# Mutating a minibinder against an HPt domain-containing protein

The target is an HPt domain-containing protein from Phyllobacteriaceae.

Target sequence: MLALFVQQALSVRDKIVDADLKDRLLLAHGLKGSARGVGAFAIADCATEIERSPEDGQTLKRLGKLIDEVRDFIAAINR

Starting minibinder: SSFRDEVIELLSEENPDLEKIAEIAKKYAREFAKRLGIAEETLLEALEEEVLKLAKARNEYLKKIGKFSEKSDEIPKELLKLLRQ

The predicted pose of the binder on its target:
Amino acid sequence: MLALFVQQALSVRDKIVDADLKDRLLLAHGLKGSARGVGAFAIADCATEIERSPEDGQTLKRLGKLIDEVRDFIAAINR
Amino acid sequence: SSFRDEVIELLSEENPDLEKIAEIAKKYAREFAKRLGIAEETLLEALEEEVLKLAKARNEYLKKIGKFSEKSDEIPKELLKLLRQ
């Protein structure tokens, strides 16, 4: 469950900064739903903020950092 | 990794301290739930999967060297029970 979520989140991280407005909102909405589904509340809140203020670069950077930290947790438990 | 290394070290004992392994996993889940903003149960589920994988790998190794036993066969089930308490 968490590993599948992280795969989606990494894909969103890679795409969301350079996405146009419509695609950014779609990516944030999809990530929000998946994050809520696995209990990733901080990422879900961040995705909600992007939906409300999609041009806020600070929120986009914070989302990427949160996703990287979850990736690092998964890597740490597997290696 | 600190978690994986701690579990492997405990599993290397002839009679591993299964309660300690479960305690370590629960401690990691609690600590990282706060750091990552993720439900503790979600993180414990991921840690549980890794613990069980390592216990099963230990059993495969014991089979190869002729030391697999009824006690070693029960370890994954007992670990699962302790993790879900």
């Amino acid at each position: 469950m968490l590993a599948l979520f992280v795969q989606q989140a990494l894909s969103v991280r890679d795409k969301i900064v350079d996405a146009d407005l419509k695609d950014r909102l779609l990516l944030a909405h999809g990530l929000k739903g998946s994050a809520r589904g696995v209990g990733a509340f901080a990422i879900a809140d961040c995705a909600t903020e992007i939906e409300r203020s999609p041009e806020d670069g600070q929120t986009l950077k914070r989302l990427g950092k949160l996703i990287d930290e979850v990736r690092d947790f998964i890597a740490a438990i597997n290696r | 990794s600190s978690f994986r290394d701690e579990v492997i070290e405990l599993l290397s004992e002839e009679n591993p301290d299964l309660e300690k392994i479960a305690e370590i996993a629960k401690k990691y889940a609690r600590e990282f739930a706060k750091r990552l903003g993720i439900a503790e149960e979600t993180l414990l589920e991921a840690l549980e999967e890794e613990v069980l994988k390592l216990a099963k790998a230990r059993n495969e190794y014991l089979k190869k060297i002729g030391k697999f036993s009824e006690k070693s066969d029960e370890i994954p089930k007992e670990l699962l029970k302790l993790l879900r308490q």

All structures here are computer models, and every effect on binding is predicted from them rather than measured.

## Candidate 1: p.Arg4Ile + p.Leu36Asn

The starting design is the first baseline. Its Arg4 rests against the target's Asn78 and Arg79, and its Leu36 covers the target's Glu69, Val70 and Phe73.

Predicted binding is reduced, so the baseline stays. Ile4 keeps only Arg79 and Asn36 only Glu69. Binder Asp5 gains a salt bridge to Arg79, but polar asparagine probably suits the greasy Val70 and Phe73 poorly. Either mutation could be responsible.

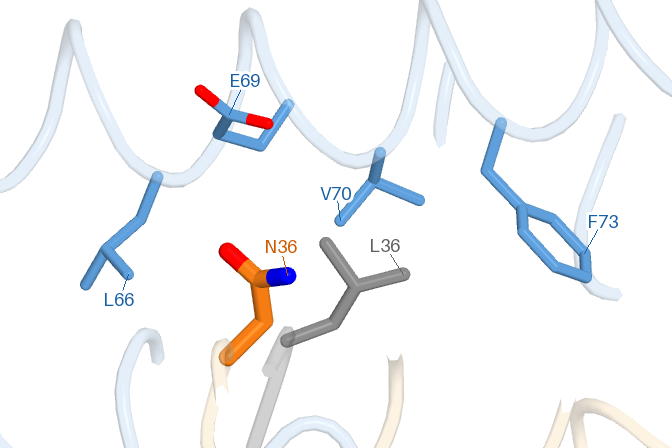
Binder p.Leu36Asn near target Leu66, Glu69, Val70 and Phe73, with the old side chain gray, the new one orange and target residues blue. Throughout, dashed lines are the polar contacts of just the one model drawn; the text goes by what most predictions agree on, which may be fewer bonds.

## Candidate 2: p.Leu36Phe

An aromatic ring replaces the binder's Leu36, which ends helix 2 against target Glu69, Val70 and Phe73.

Predicted binding is sharply reduced, and the model cannot place the binder reliably. The ring may be hard to accommodate in this version of the interface.

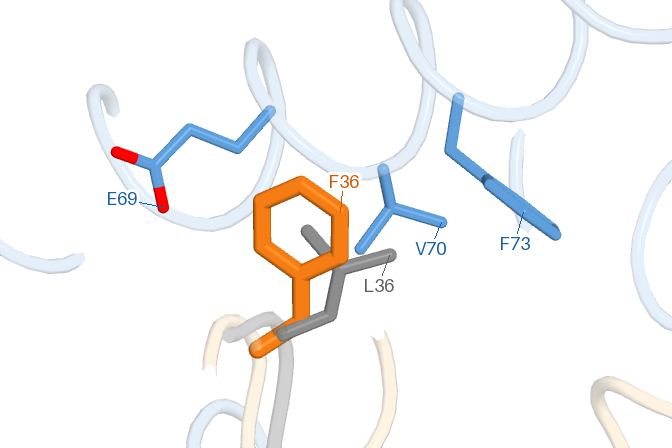
Binder p.Leu36Phe beside target Glu69, Val70 and Phe73.

## Candidate 3: p.Arg4Lys + p.Ile8Glu + p.Leu36Phe

The same swap comes with two mutations in binder helix 1, where Arg4 meets target Asn78 and Arg79 and Ile8 has no lasting contact.

Again, predicted binding is greatly reduced, with no dependable arrangement. The added mutations do not rescue Phe36.

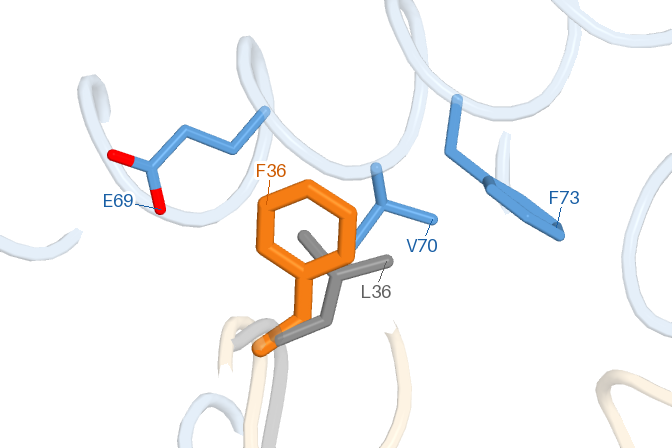
Binder p.Leu36Phe with target Glu69, Val70 and Phe73.

## Candidate 4: p.Arg4Lys

This mutation keeps the positive charge of binder Arg4, next to target Asn78 and Arg79.

The result is reduced predicted binding. Lys4 touches Arg79 and hydrogen-bonds to its backbone, but loses Asn78, while binder Phe3 loses target Ile77. Arginine's broad, flat tip may seat this end of the helix better.

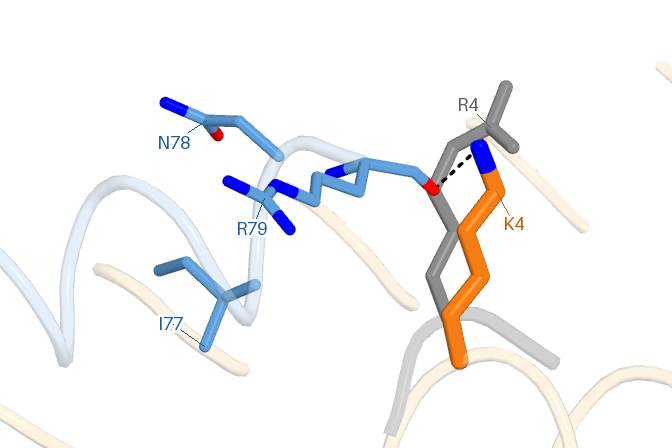
Binder p.Arg4Lys near target Ile77, Asn78 and Arg79.

## Candidate 5: p.Thr42Ile

Thr42, in binder helix 3, leans on target Leu2 and hydrogen-bonds to the backbone of target Val38.

Predicted binding is heavily reduced, and the complex becomes uncertain. Isoleucine is bulkier and lacks a hydroxyl, so it likely leaves a backbone group without its partner.

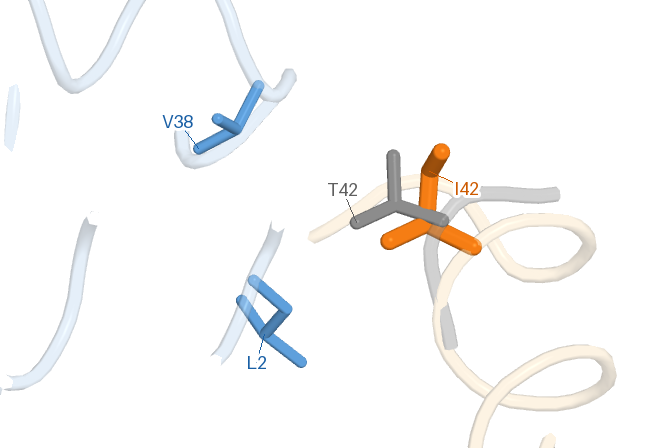
Binder p.Thr42Ile beside target Leu2 and Val38.

## Candidate 6: p.Ala39Leu + p.Glu45Tyr

The binder's loop residue Ala39 makes a backbone hydrogen bond with target Gly39 and touches target Phe41. Binder Glu45 only grazes target Met1.

Together the mutations reduce predicted binding. Leu39 keeps alanine's contacts and also presses against Gly39, while Tyr45 finds no regular partner. These contacts do not explain the decline.

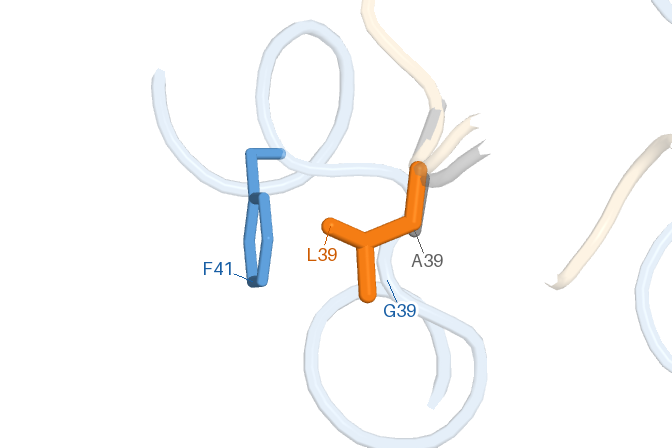
Binder p.Ala39Leu with target Gly39 and Phe41.

## Candidate 7: p.Ala39Leu + p.Glu45Arg + p.Glu50Gly

Binder Ala39, beside target Gly39 and Phe41, and Glu45, near target Met1, change again. So does binder Glu50, which lies against target Ile77.

Predicted binding is improved, and this becomes the baseline. Leu39 holds Gly39 but loses Phe41, Arg45 has no persistent contact, and Gly50 hardly reaches Ile77. Binder Arg4 trades Asn78 for a hydrogen bond to the Arg79 backbone. Removing an acid from beside hydrophobic Ile77 may help, but no single mutation can take the credit.

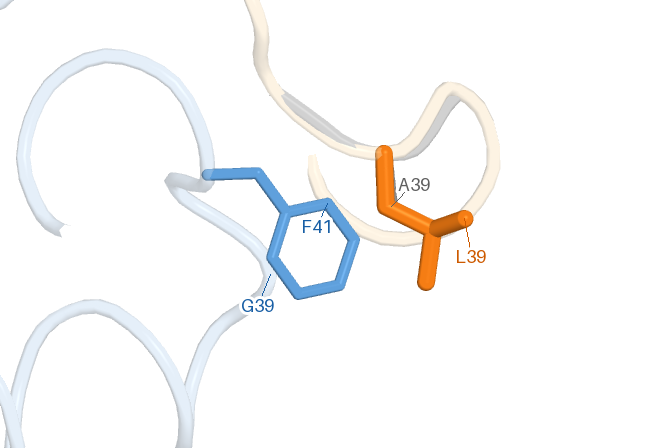
Binder p.Ala39Leu next to target Gly39 and Phe41.

## Candidate 8: p.Leu36Phe + p.Ala46Phe

Binder Leu36 still covers target Glu69, Val70 and Phe73. In helix 3, little Ala46 only skims target Leu2, Phe73 and Ile77.

The pair improves predicted binding and joins the baseline. Phe36 keeps leucine's partners, while Phe46 spreads across Leu2, Phe73, Ile74, Ile77 and Asn78, plausibly filling a mostly hydrophobic space that alanine leaves open. The gain comes although binder Ser1 loses its hydrogen bond to target Ala76 and Arg4 sits near the like-charged Arg79. Phe36 is very costly in the starting design, so its effect seems to depend on its surroundings.

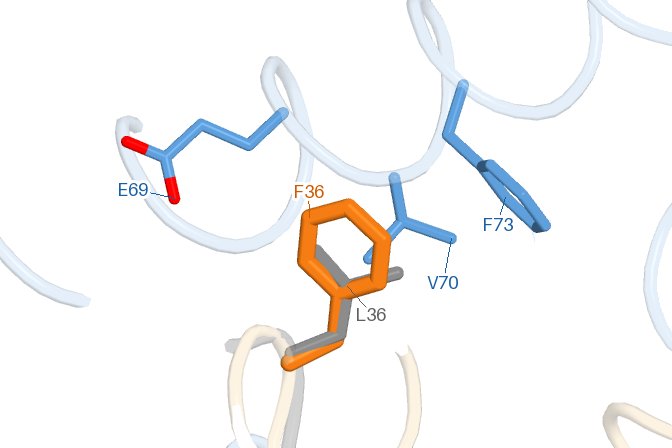
Binder p.Leu36Phe against target Glu69, Val70 and Phe73.

## Candidate 9: p.Phe46Leu

Leucine replaces the binder ring that spans target Leu2, Phe73, Ile74, Ile77 and Asn78.

Predicted binding is reduced, so Phe46 stays. Leu46 reaches only Phe73 and Ile74, suggesting that the site needs size as well as hydrophobicity.

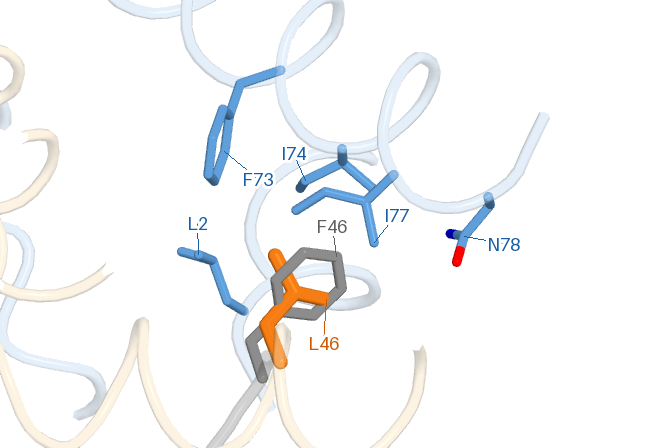
Binder p.Phe46Leu among target Leu2, Phe73, Ile74, Ile77 and Asn78.

## Candidate 10: p.Arg4Lys + p.Phe46Met

Binder Arg4 sits against target Arg79, and Phe46 occupies the patch around target Ile74 and Ile77.

This combination strongly reduces predicted binding and yields no trustworthy complex. Flexible methionine may be a poor substitute for a flat ring, though Lys4 already carries a cost in candidate 4.

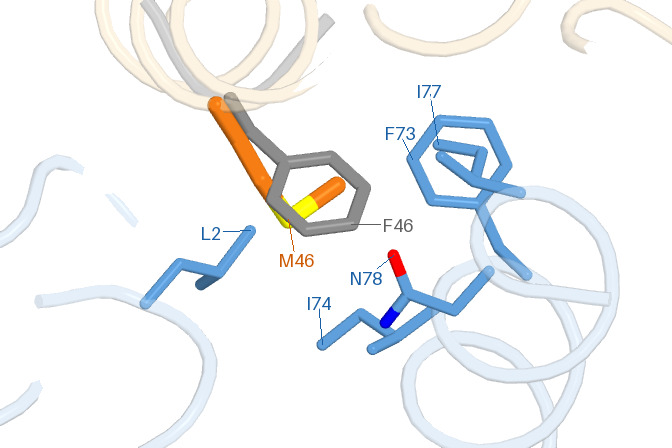
Binder p.Phe46Met among target Leu2, Phe73, Ile74, Ile77 and Asn78.

## Candidate 11: p.Lys53Ser

Farther along binder helix 3, Lys53 just brushes target Asn78.

With serine, predicted binding is reduced. The short side chain has no consistent target contact, but losing so faint a touch hardly explains the result.

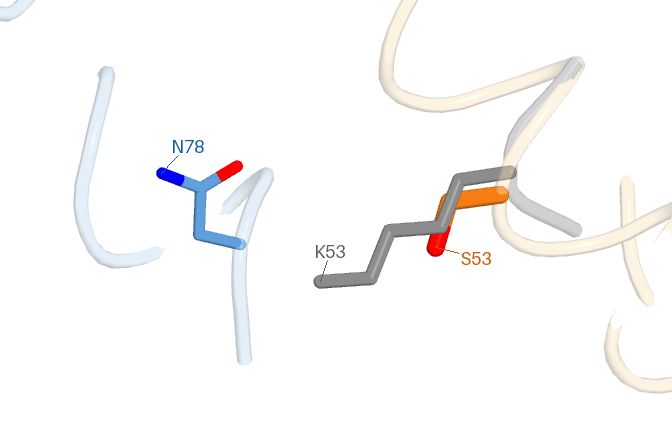
Binder p.Lys53Ser near target Asn78.

## Candidate 12: p.Thr42Val + p.Leu43Asn

Binder Thr42 touches target Leu2 and bonds to the Val38 backbone, while its neighbor Leu43 rests on target Phe73.

Predicted binding is far lower, and the binder's position is unresolved. Valine has threonine's shape without its hydroxyl, and asparagine puts a polar group by an aromatic ring. Either could be damaging.

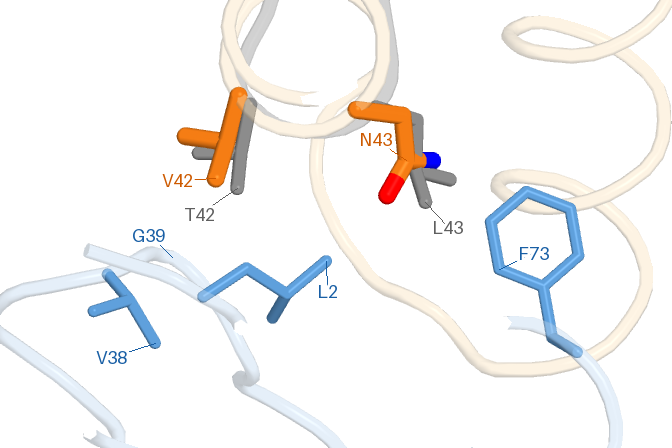
Binder p.Thr42Val + p.Leu43Asn with target Leu2, Val38, Gly39 and Phe73.

## Candidate 13: p.Leu43Met

Binder Leu43, against target Phe73, becomes a longer, unbranched residue.

This improves predicted binding, and Met43 enters the baseline. It keeps Phe73, and binder Ile38 now reaches target Leu2, although binder Leu47 loses Phe73 and Arg4 stops resting against Arg79. Methionine's flexibility may let the hydrophobic cluster settle more comfortably.

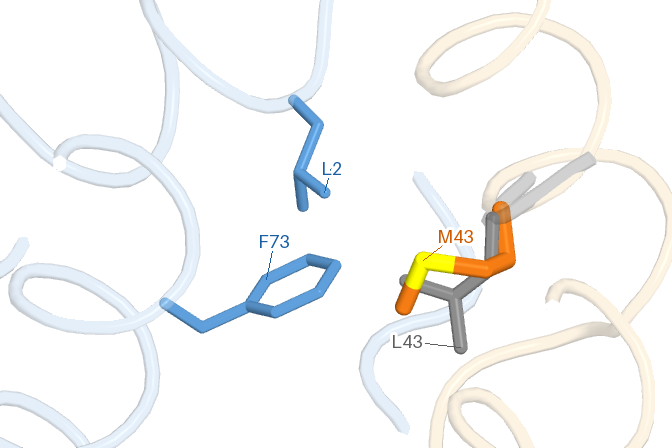
Binder p.Leu43Met beside target Leu2 and Phe73.

## Candidate 14: p.Arg4Met + p.Gly37Val + p.Leu47Ala

Binder Arg4 hydrogen-bonds to the target's Arg79 backbone, Gly37 makes backbone hydrogen bonds with target Phe41 and Ala42, and Leu47 touches target Ile77.

Predicted binding is severely reduced, with no reliable placement. Valine may distort a turn that needs glycine, but the other mutations also remove a hydrogen-bonding group and hydrophobic bulk.

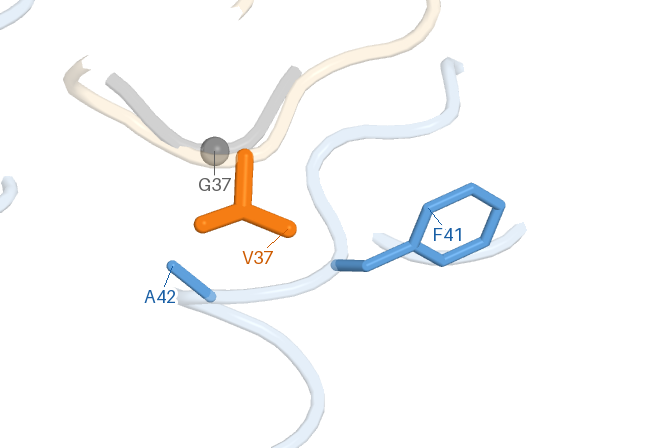
Binder p.Gly37Val near target Phe41 and Ala42.

## Candidate 15: p.Phe36Ile + p.Phe46Tyr + p.Glu49Gln

Binder Phe36 covers target Glu69, Val70 and Phe73, Phe46 spans the patch from target Leu2 to Asn78, and Glu49 grazes target Met1.

The three leave predicted binding much reduced. Ile36 keeps the same partners, and Gln49 has no stable one. Tyr46 hydrogen-bonds to Asn78 but loses Phe73, and binder Ile38 loses Leu2. The hydroxyl may pull the ring out of place, though its effect is not isolated.

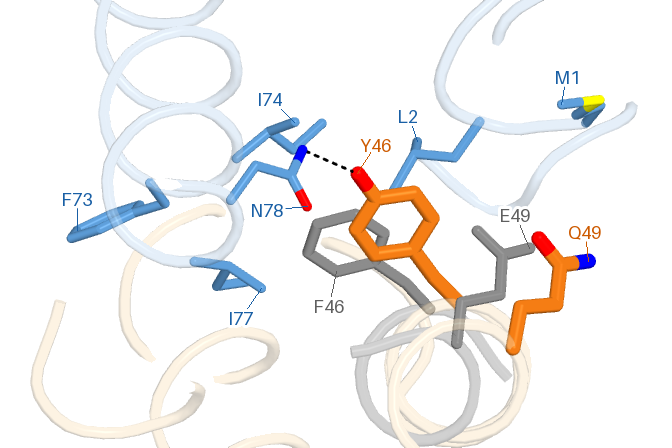
Binder p.Phe46Tyr + p.Glu49Gln with target Met1, Leu2, Phe73, Ile74, Ile77 and Asn78.

## Candidate 16: p.Met43Pro + p.Leu47Phe

In binder helix 3, Met43 touches target Phe73 and Leu47 touches target Ile77.

A large reduction in predicted binding follows, and the model finds no convincing complex. Proline probably disrupts the helix, and another ring beside Phe46 may crowd the interface.

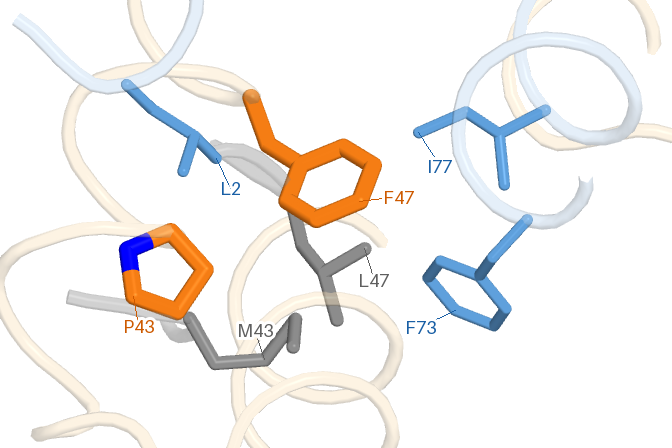
Binder p.Met43Pro + p.Leu47Phe near target Leu2, Phe73 and Ile77.

## The resulting design

The best design is candidate 13, carrying p.Leu36Phe + p.Ala39Leu + p.Leu43Met + p.Glu45Arg + p.Ala46Phe + p.Glu50Gly. Its predicted binding is greatly improved over the start, and its interface is modelled with confidence.

Final sequence: SSFRDEVIELLSEENPDLEKIAEIAKKYAREFAKRFGILEETMLRFLEEGVLKLAKARNEYLKKIGKFSEKSDEIPKELLKLLRQ

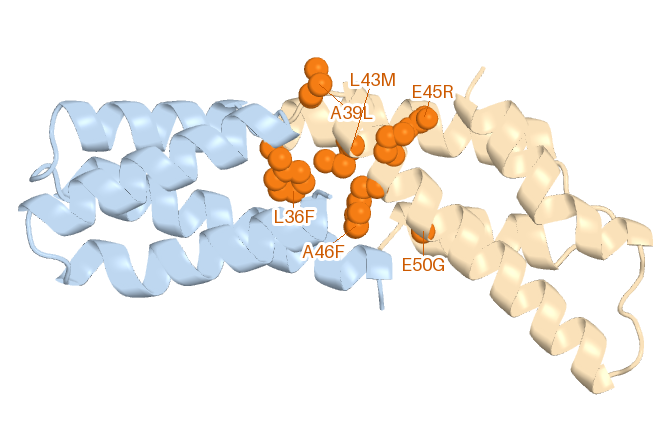
The whole final complex, with the target pale blue, the binder pale orange and side chains that differ from the start as orange spheres.

## What this target wants

The predictions favor hydrophobic cover over the target's Leu2, Val70, Phe73, Ile74 and Ile77. On the binder, that means phenylalanine rather than leucine at 46 and methionine rather than leucine at 43, supported by Phe3, Phe32, Ile38 and Leu47. Position 36 suits a hydrophobic residue, with phenylalanine succeeding only in designs that also carry Phe46 and the mutations of candidate 7.

They also favor keeping hydrogen bonds to the target's backbone: from binder Gly37 and residue 39 to the target's Gly39 to Ala42 stretch, from Thr42 to Val38, and from Arg4 to Arg79. Lys53 is worth keeping too, for unclear reasons.

Avoid losing the Thr42 hydroxyl, shrinking Phe46 or replacing Arg4. On the weaker evidence of combined mutations, the predictions also discourage polar groups at binder positions 36, 43 and 46, valine at 37 and proline in helix 3.